# Supplementary Note: Sequential Mutations in a Minibinder Against an HTH cro/C1-type Domain

The target is a bacterial HTH cro/C1-type domain-containing protein.

Target sequence: MSTETIGEKLRHIREEKELPLRKVAALLDIDVAILSKMERGERRITKEVVLKLADIYGYNADDLLVSFLSDKILYEIQDEDLGIEALKVAEERAKYIKANKKK

Starting binder sequence: SLRFSPEELEAIREDFRREFEEAVAEGPRSARLTYLYLRIIFMIILSINDDDDDEVEDRMRAMEADMEDVRRRALAEEEAAQ

All structures here are computed models, and the outcomes rest on predicted interface scores, not on measured affinities.

## Leu33 to Ile and Ile48 to Phe

With Leu33 to Ile and Ile48 to Phe, both on binder helix 2, the candidate ranked worse than the starting design, which was the first template. Leu33 had packed against target Leu82, Glu85 and Ala86, while Ile48 had only grazed target Lys47 and Leu69. Neither replacement could be placed reliably in the model. Isoleucine matches leucine in size and greasiness, so the contacts do not show which mutation did the harm. The template was unchanged.

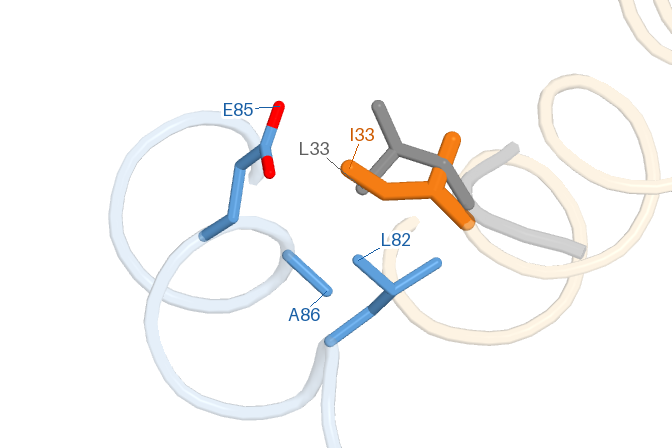
Close-up of binder Leu33 to Ile, with the old side chain in gray, the new one in orange and target residues Leu82, Glu85 and Ala86 in blue. The close-ups each come from a single predicted structure, whose polar contacts are dashed; the text follows the consensus of the predictions, so the two can differ.

## Glu8 to Ala and Arg32 to Met

Glu8 to Ala on helix 1 and Arg32 to Met on helix 2 gave a candidate that scored below the template. Glu8 had formed a salt bridge with target Lys101; Arg32 had formed one with target Asp81 while lying against Leu82. Alanine and methionine carry no charge, so the likely cost was the loss of both pairings, though the model did not position either new residue with confidence. Neither mutation was kept.

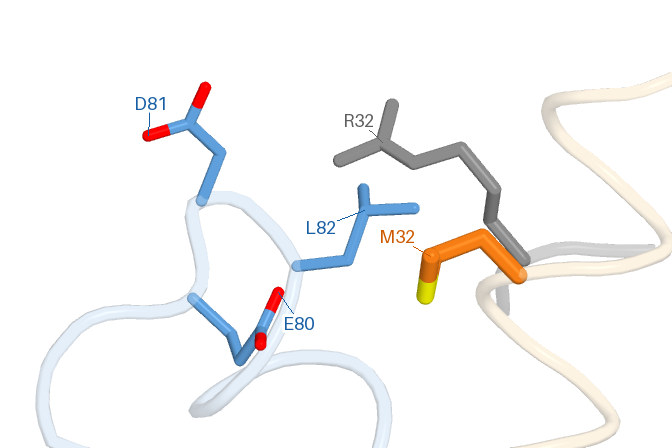
Close-up of binder Arg32 to Met, with target residues Glu80, Asp81 and Leu82.

## Leu2 to Asp and Ile40 to Phe

Predicted binding was weaker than the template's when Leu2 to Asp, in the N-terminal loop, was combined with Ile40 to Phe on helix 2. Leu2 had rested on target Lys98. Ile40 had sat among target Ile77, Ala86, Leu87 and Ala90, where the bulkier phenylalanine may have fitted poorly. That is only an inference, since the modelled positions of both new side chains were uncertain. The template stood.

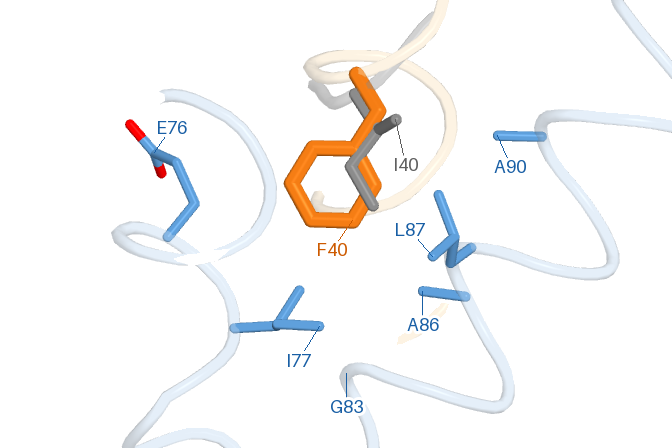
Close-up of binder Ile40 to Phe, with target residues Glu76, Ile77, Gly83, Ala86, Leu87 and Ala90.

## Arg29 to Met and Ile41 to Met

Arg29 to Met and Ile41 to Met, both on helix 2, produced a candidate that ranked worse. Arg29 had paired with target Glu85 and covered Leu82, and methionine cannot replace that charge. Ile41 had packed against target Ala90 and Arg93. No dependable placement emerged for either methionine, so the two effects cannot be separated. The starting design remained the template.

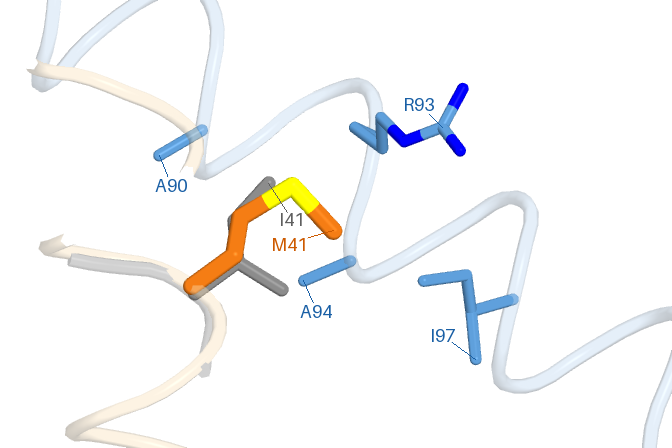
Close-up of binder Ile41 to Met, with target residues Ala90, Arg93, Ala94 and Ile97.

## Leu2 to Asp and Arg3 to Lys

Leu2 to Asp and Arg3 to Lys, neighbors in the N-terminal loop, gave a candidate that scored above the template. Asp2 gave up the packing on target Lys98 and made only slight contact with Lys101. Residue 3, previously at the edge of Lys101, now hydrogen-bonded to it through its backbone. An acidic side chain near these target lysines is plausibly favorable, but the separate contributions are unknown. Both mutations were carried forward.

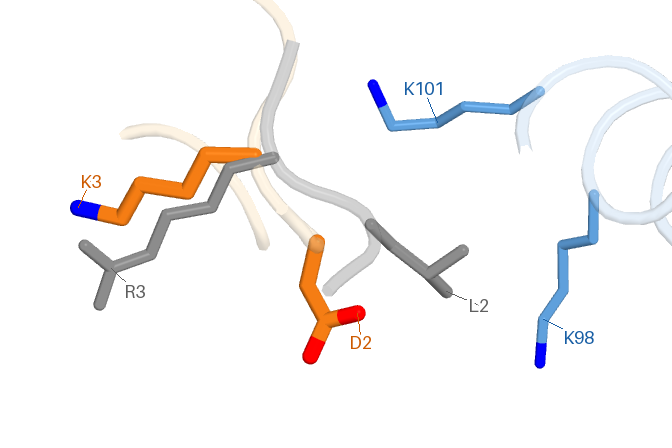
Close-up of binder Leu2 to Asp and Arg3 to Lys, with target residues Lys98 and Lys101.

## Glu19 to Met and Arg32 to Met

Combining Glu19 to Met on helix 1 with Arg32 to Met on helix 2 left the candidate ranked below the new template. Glu19 had formed a salt bridge with target Arg93, and Arg32 one with target Asp81. Both charges disappeared, which probably weakened the predicted interface, although neither methionine settled into a trustworthy position. The template did not change.

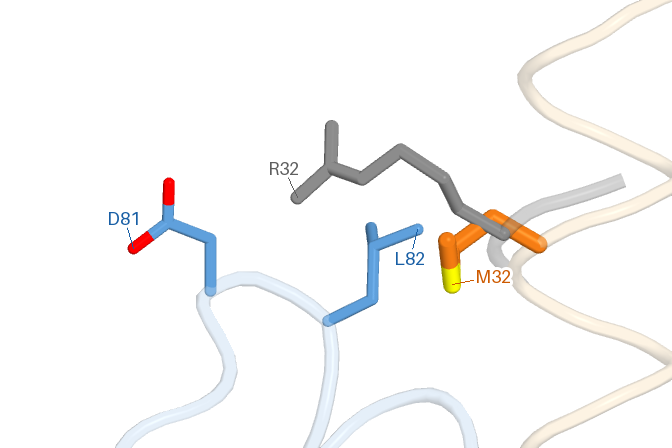
Close-up of binder Arg32 to Met, with target residues Asp81 and Leu82.

## Arg29 to Ser and Leu36 to Ile

Arg29 to Ser and Leu36 to Ile, on helix 2, came out worse than the template. Serine is too short and uncharged to reproduce arginine's pairing with target Glu85. Leu36 had packed on target Glu80, Leu82 and Ala86; isoleucine is equally hydrophobic, so its part in the result is unclear. The model was unsure of both replacements, and neither was retained.

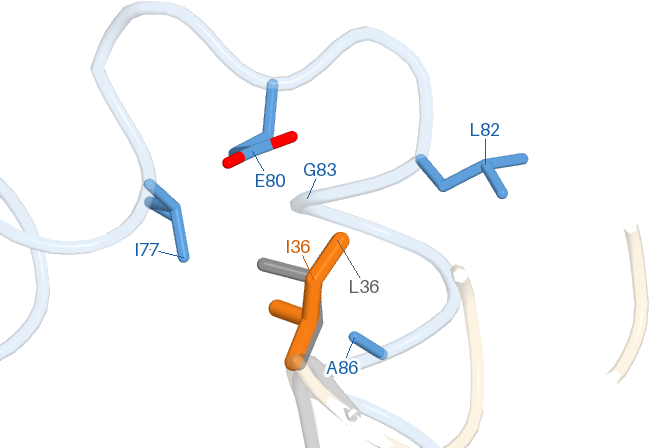
Close-up of binder Leu36 to Ile, with target residues Ile77, Glu80, Leu82, Gly83 and Ala86.

## Met43 to Leu and Ser47 to Asp

Met43 to Leu and Ser47 to Asp, on helix 2, yielded a candidate that ranked far better than the template. Leu43 kept the packing on target Lys72 and Ile73 and added Glu76. Ser47 had hydrogen-bonded to target Lys72 and, through its backbone, to Lys47; Asp47 instead formed a salt bridge with target Lys47 and packed on Leu69. The new opposite-charge pairing likely helped. Nearby, binder Ile40, Ile44 and Ile45 gained packing on target Ile73, Ala94 and Ile97, respectively. Both mutations joined the template.

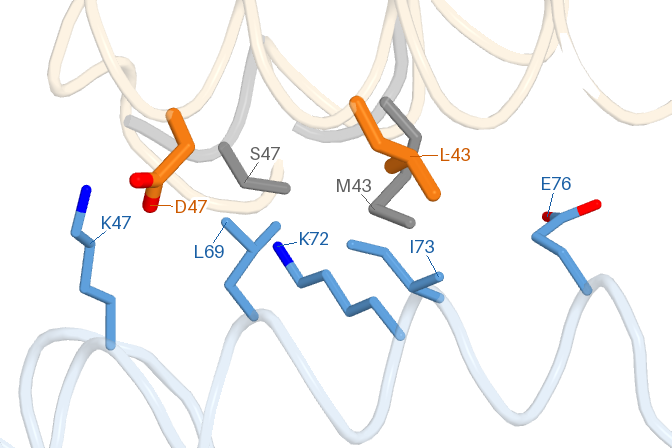
Close-up of binder Met43 to Leu and Ser47 to Asp, with target residues Lys47, Leu69, Lys72, Ile73 and Glu76.

## Leu33 to Tyr and Glu57 to Leu

Leu33 to Tyr on helix 2, made together with Glu57 to Leu on helix 3, scored far below the template. Leu33 had packed on target Leu82, Glu85 and Ala86, and Glu57 had formed a salt bridge with target Arg44. Leucine at 57 cannot keep that charge pairing, a probable part of the loss. Tyrosine's contribution is harder to judge, because neither new side chain was confidently located. Both were dropped.

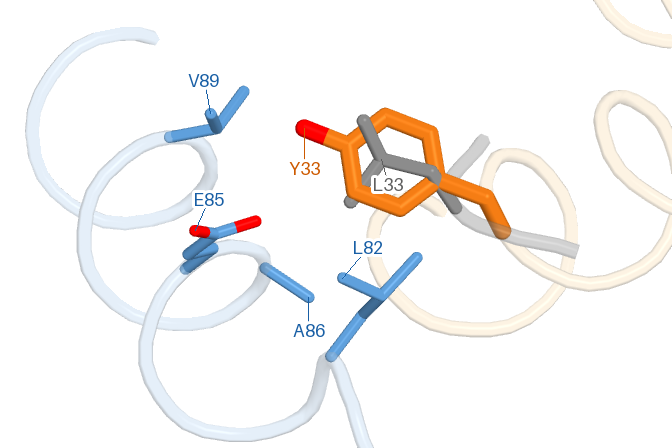
Close-up of binder Leu33 to Tyr, with target residues Leu82, Glu85, Ala86 and Val89.

## Ser1 to Arg, Arg29 to Thr and Glu57 to Asp

The candidate carrying Ser1 to Arg, Arg29 to Thr and Glu57 to Asp ranked worse than the template. Asp57 preserved the salt bridge with target Arg44, as expected from its unchanged charge. Thr29, however, lost the pairing with target Glu85 and only brushed Leu82, while Arg1 held no lasting contact with the target. Binder Ile44 also lost its packing on target Ile73. Losing the charge at position 29 is a reasonable suspect, not an isolated cause. The template stayed in place.

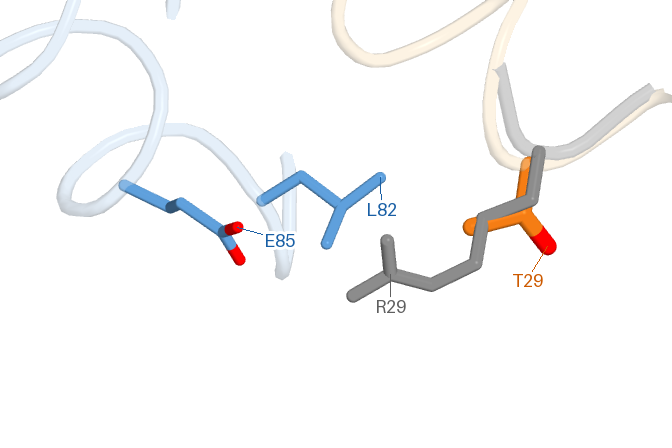
Close-up of binder Arg29 to Thr, with target residues Leu82 and Glu85.

## Leu33 to Tyr, Leu36 to Ile and Asp53 to Lys

Predicted binding was far weaker than the template's with Leu33 to Tyr and Leu36 to Ile on helix 2 and Asp53 to Lys on helix 3. Asp53 had packed on target Thr46 and Lys47, with its side chain hydrogen-bonded to the Lys47 backbone. Lysine reverses the charge beside a target lysine, so repulsion is a plausible contributor. All three replacements lacked a reliable modelled position, and none was adopted.

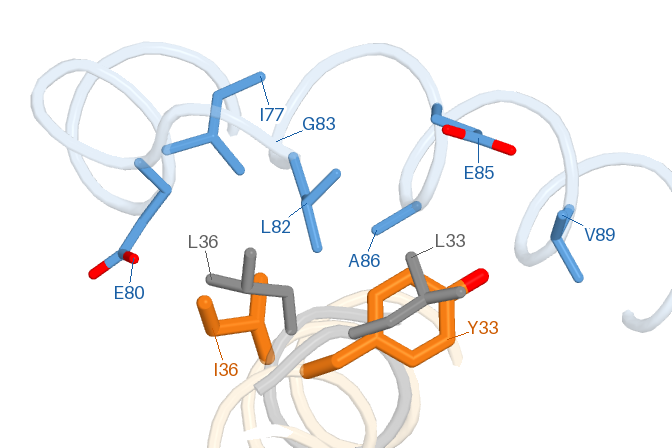
Close-up of binder Leu36 to Ile and Leu33 to Tyr, with target residues Ile77, Glu80, Leu82, Gly83, Glu85, Ala86 and Val89.

## Glu22 to Ala, Ile45 to Leu and Ile48 to Glu

Glu22 to Ala on helix 1, with Ile45 to Leu and Ile48 to Glu on helix 2, gave a candidate that ranked better than the template. Leu45 kept its packing on target Ile97 and extended it to Lys98. Glu48 still packed on Lys98 and added a salt bridge with it, a natural match of opposite charges. Position 22 had no steady target contact before or after. Elsewhere, binder Phe16 packed on target Ile97, and Asp47 gained a backbone hydrogen bond to target Lys47. All three mutations entered the template.

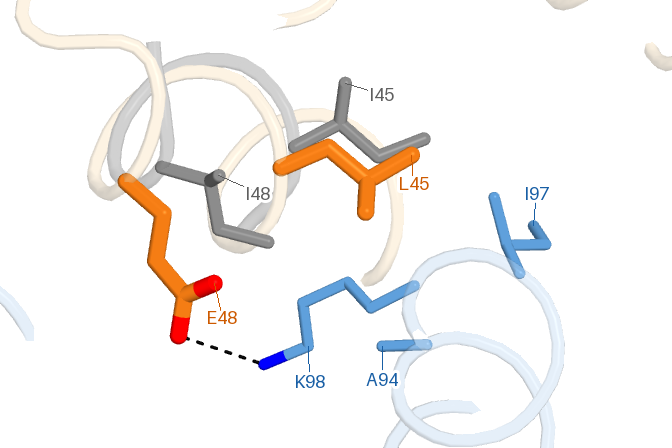
Close-up of binder Ile45 to Leu and Ile48 to Glu, with target residues Ala94, Ile97 and Lys98.

## Leu43 to Gln and Asp53 to Trp

Leu43 to Gln on helix 2 and Asp53 to Trp on helix 3 dropped the candidate far below the template. Leu43 had packed on target Lys72 and Glu76, and Asp53 had held the Lys47 backbone by a hydrogen bond. Glutamine is more polar than leucine, and tryptophan is bulky and uncharged; either change could have hurt. Neither residue had a well-defined place in the model, and the template was kept.

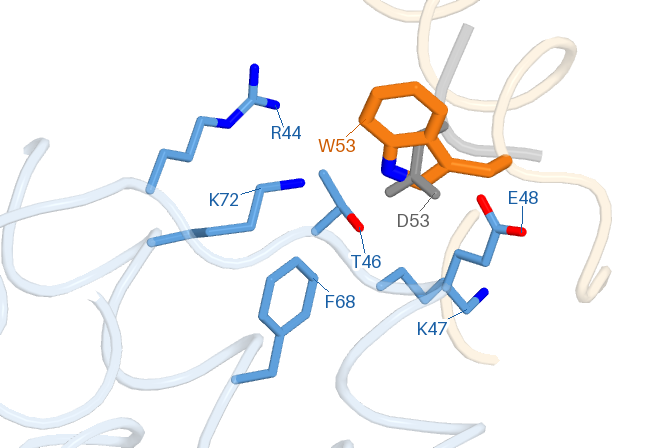
Close-up of binder Asp53 to Trp, with target residues Arg44, Thr46, Lys47, Glu48, Phe68 and Lys72.

## Phe4 to Ile and Glu19 to Leu

Phe4 to Ile in the N-terminal loop and Glu19 to Leu on helix 1 resulted in a far worse rank. Phe4 had packed on target Ile97 and Lys101, whereas the smaller, non-aromatic Ile4 kept only marginal contact with Lys101. Leu19 lost the salt bridge with target Arg93 and merely skimmed it. Binder Tyr37 gained packing on Arg93, but Ile44 lost Ala94. Reduced bulk and lost charge probably both mattered. Neither mutation was taken up.

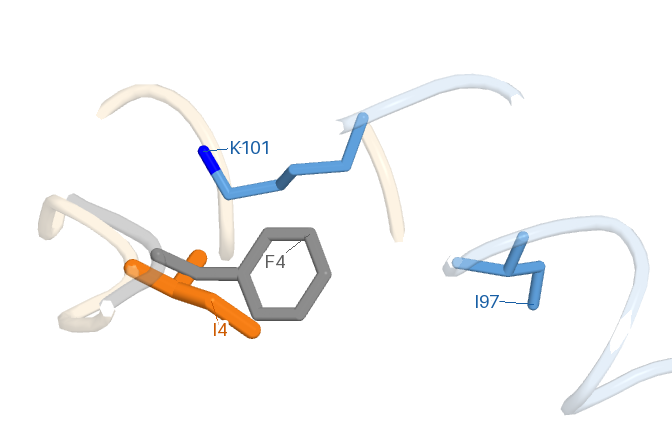
Close-up of binder Phe4 to Ile, with target residues Ile97 and Lys101.

## Leu33 to Ser and Asp47 to Val

With Leu33 to Ser and Asp47 to Val on helix 2, the candidate scored far below the template. Ser33 retained only a trace of contact with target Leu82. Val47 kept the backbone hydrogen bond to target Lys47 and packed on Phe68, Leu69 and Lys72, but lost the salt bridge. Binder Leu43 gained Ile73, while Arg29 lost both Leu82 and Glu85, and Arg32 lost Leu82. The added greasy contact apparently did not compensate for these losses. The template persisted.

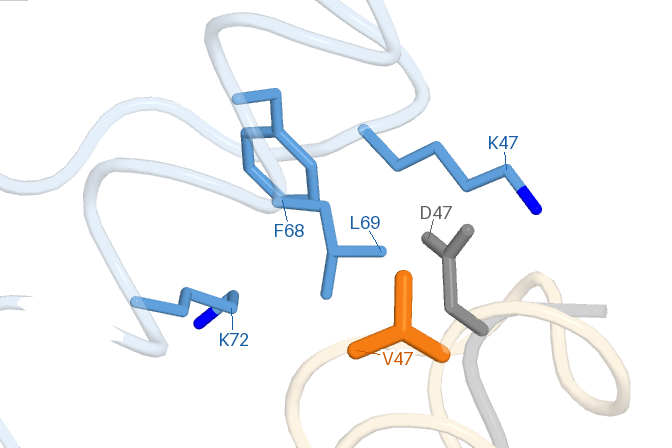
Close-up of binder Asp47 to Val, with target residues Lys47, Phe68, Leu69 and Lys72.

## Asp53 to Ile and Val56 to Leu

Asp53 to Ile and Val56 to Leu, on helix 3, made the candidate rank far worse. Ile53 touched target Arg44, Thr46, Phe68 and Lys72 only lightly and lost the hydrogen bond to the Lys47 backbone, which its hydrocarbon side chain cannot form. Leu56 lost even the faint contact Val56 had made with Lys72, and binder Ile44 lost Ile73. Both mutations were set aside.

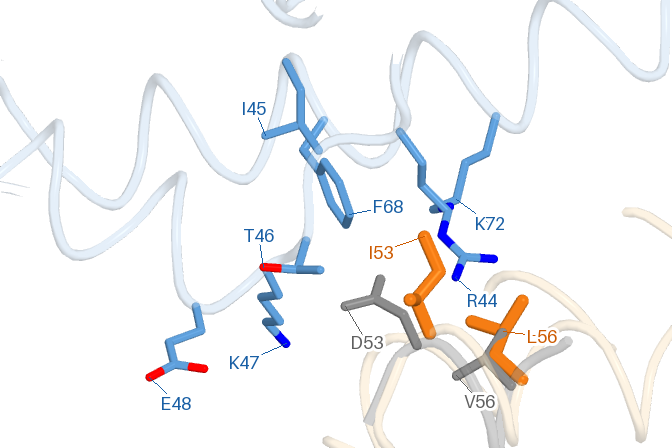
Close-up of binder Asp53 to Ile and Val56 to Leu, with target residues Arg44, Ile45, Thr46, Lys47, Glu48, Phe68 and Lys72.

## Lys3 to Arg, Arg29 to Ser and Glu48 to Ile

Lys3 to Arg in the loop, with Arg29 to Ser and Glu48 to Ile on helix 2, gave far weaker predicted binding than the template. Arg3 kept the backbone hydrogen bond to target Lys101. Ser29 lost the salt bridge with target Glu85, and Ile48 lost the one with Lys98; each retained only glancing contact. Binder Leu45 also lost its packing on Lys98. The two missing charge pairings offer the likeliest explanation. The template again went unchanged.

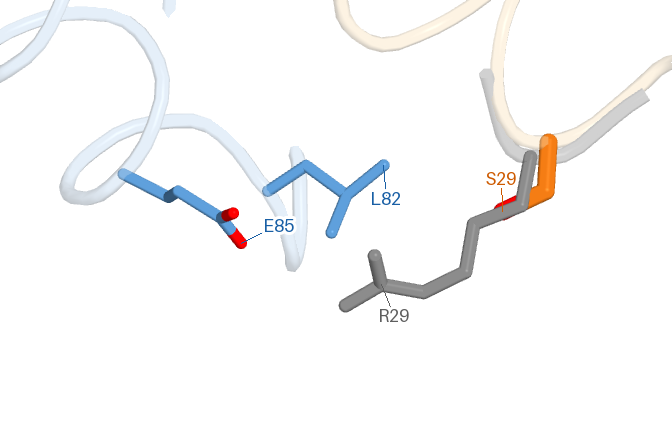
Close-up of binder Arg29 to Ser, with target residues Leu82 and Glu85.

## Overall best design

The best design was the template carrying Leu2 to Asp, Arg3 to Lys, Glu22 to Ala, Met43 to Leu, Ile45 to Leu, Ser47 to Asp and Ile48 to Glu. It ranked far better than the starting design, with a confidently predicted interface.

Best binder sequence: SDKFSPEELEAIREDFRREFEAAVAEGPRSARLTYLYLRIIFLILLDENDDDDDEVEDRMRAMEADMEDVRRRALAEEEAAQ

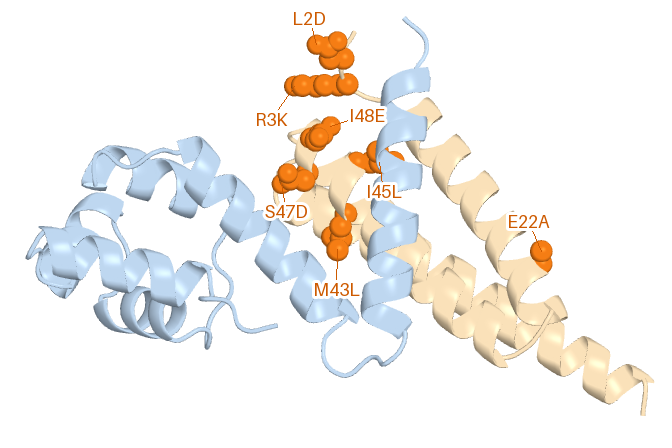
The whole final complex, with the target in pale blue, the binder in pale orange and side chains that differ from the start shown as orange spheres.

## What this target wants from a binder

The predictions favor a helix 2 that combines a hydrophobic face with charges at matched places. Binder Leu33, Leu36, Ile40 and Ile41 cover the target's Ile77 to Arg93 region, and every substitution tried there accompanied a poorer rank, even leucine to isoleucine. Leucine at 43 is favored over methionine or glutamine, with the caveat that other mutations came along each time.

Acidic residues suit the target's basic patches: Glu8 for Lys101, Glu19 for Arg93, Asp47 for Lys47, Glu48 for Lys98, and Glu57 for Arg44, where aspartate also kept the salt bridge. Arginines at 29 and 32 answer target Glu85 and Asp81; no uncharged replacement at either position appeared in an improved candidate. Asp53 is best left alone, since lysine, tryptophan and isoleucine all coincided with large losses. In the N-terminal loop, an aromatic residue at 4 is favored, while position 3 made its backbone contact as either lysine or, later, arginine.

The patterns to avoid are uncharged side chains where a salt bridge exists, and altered shape or polarity in the packed leucines. Because every candidate combined mutations, these are predicted preferences for whole sets of changes, not proven effects of single residues.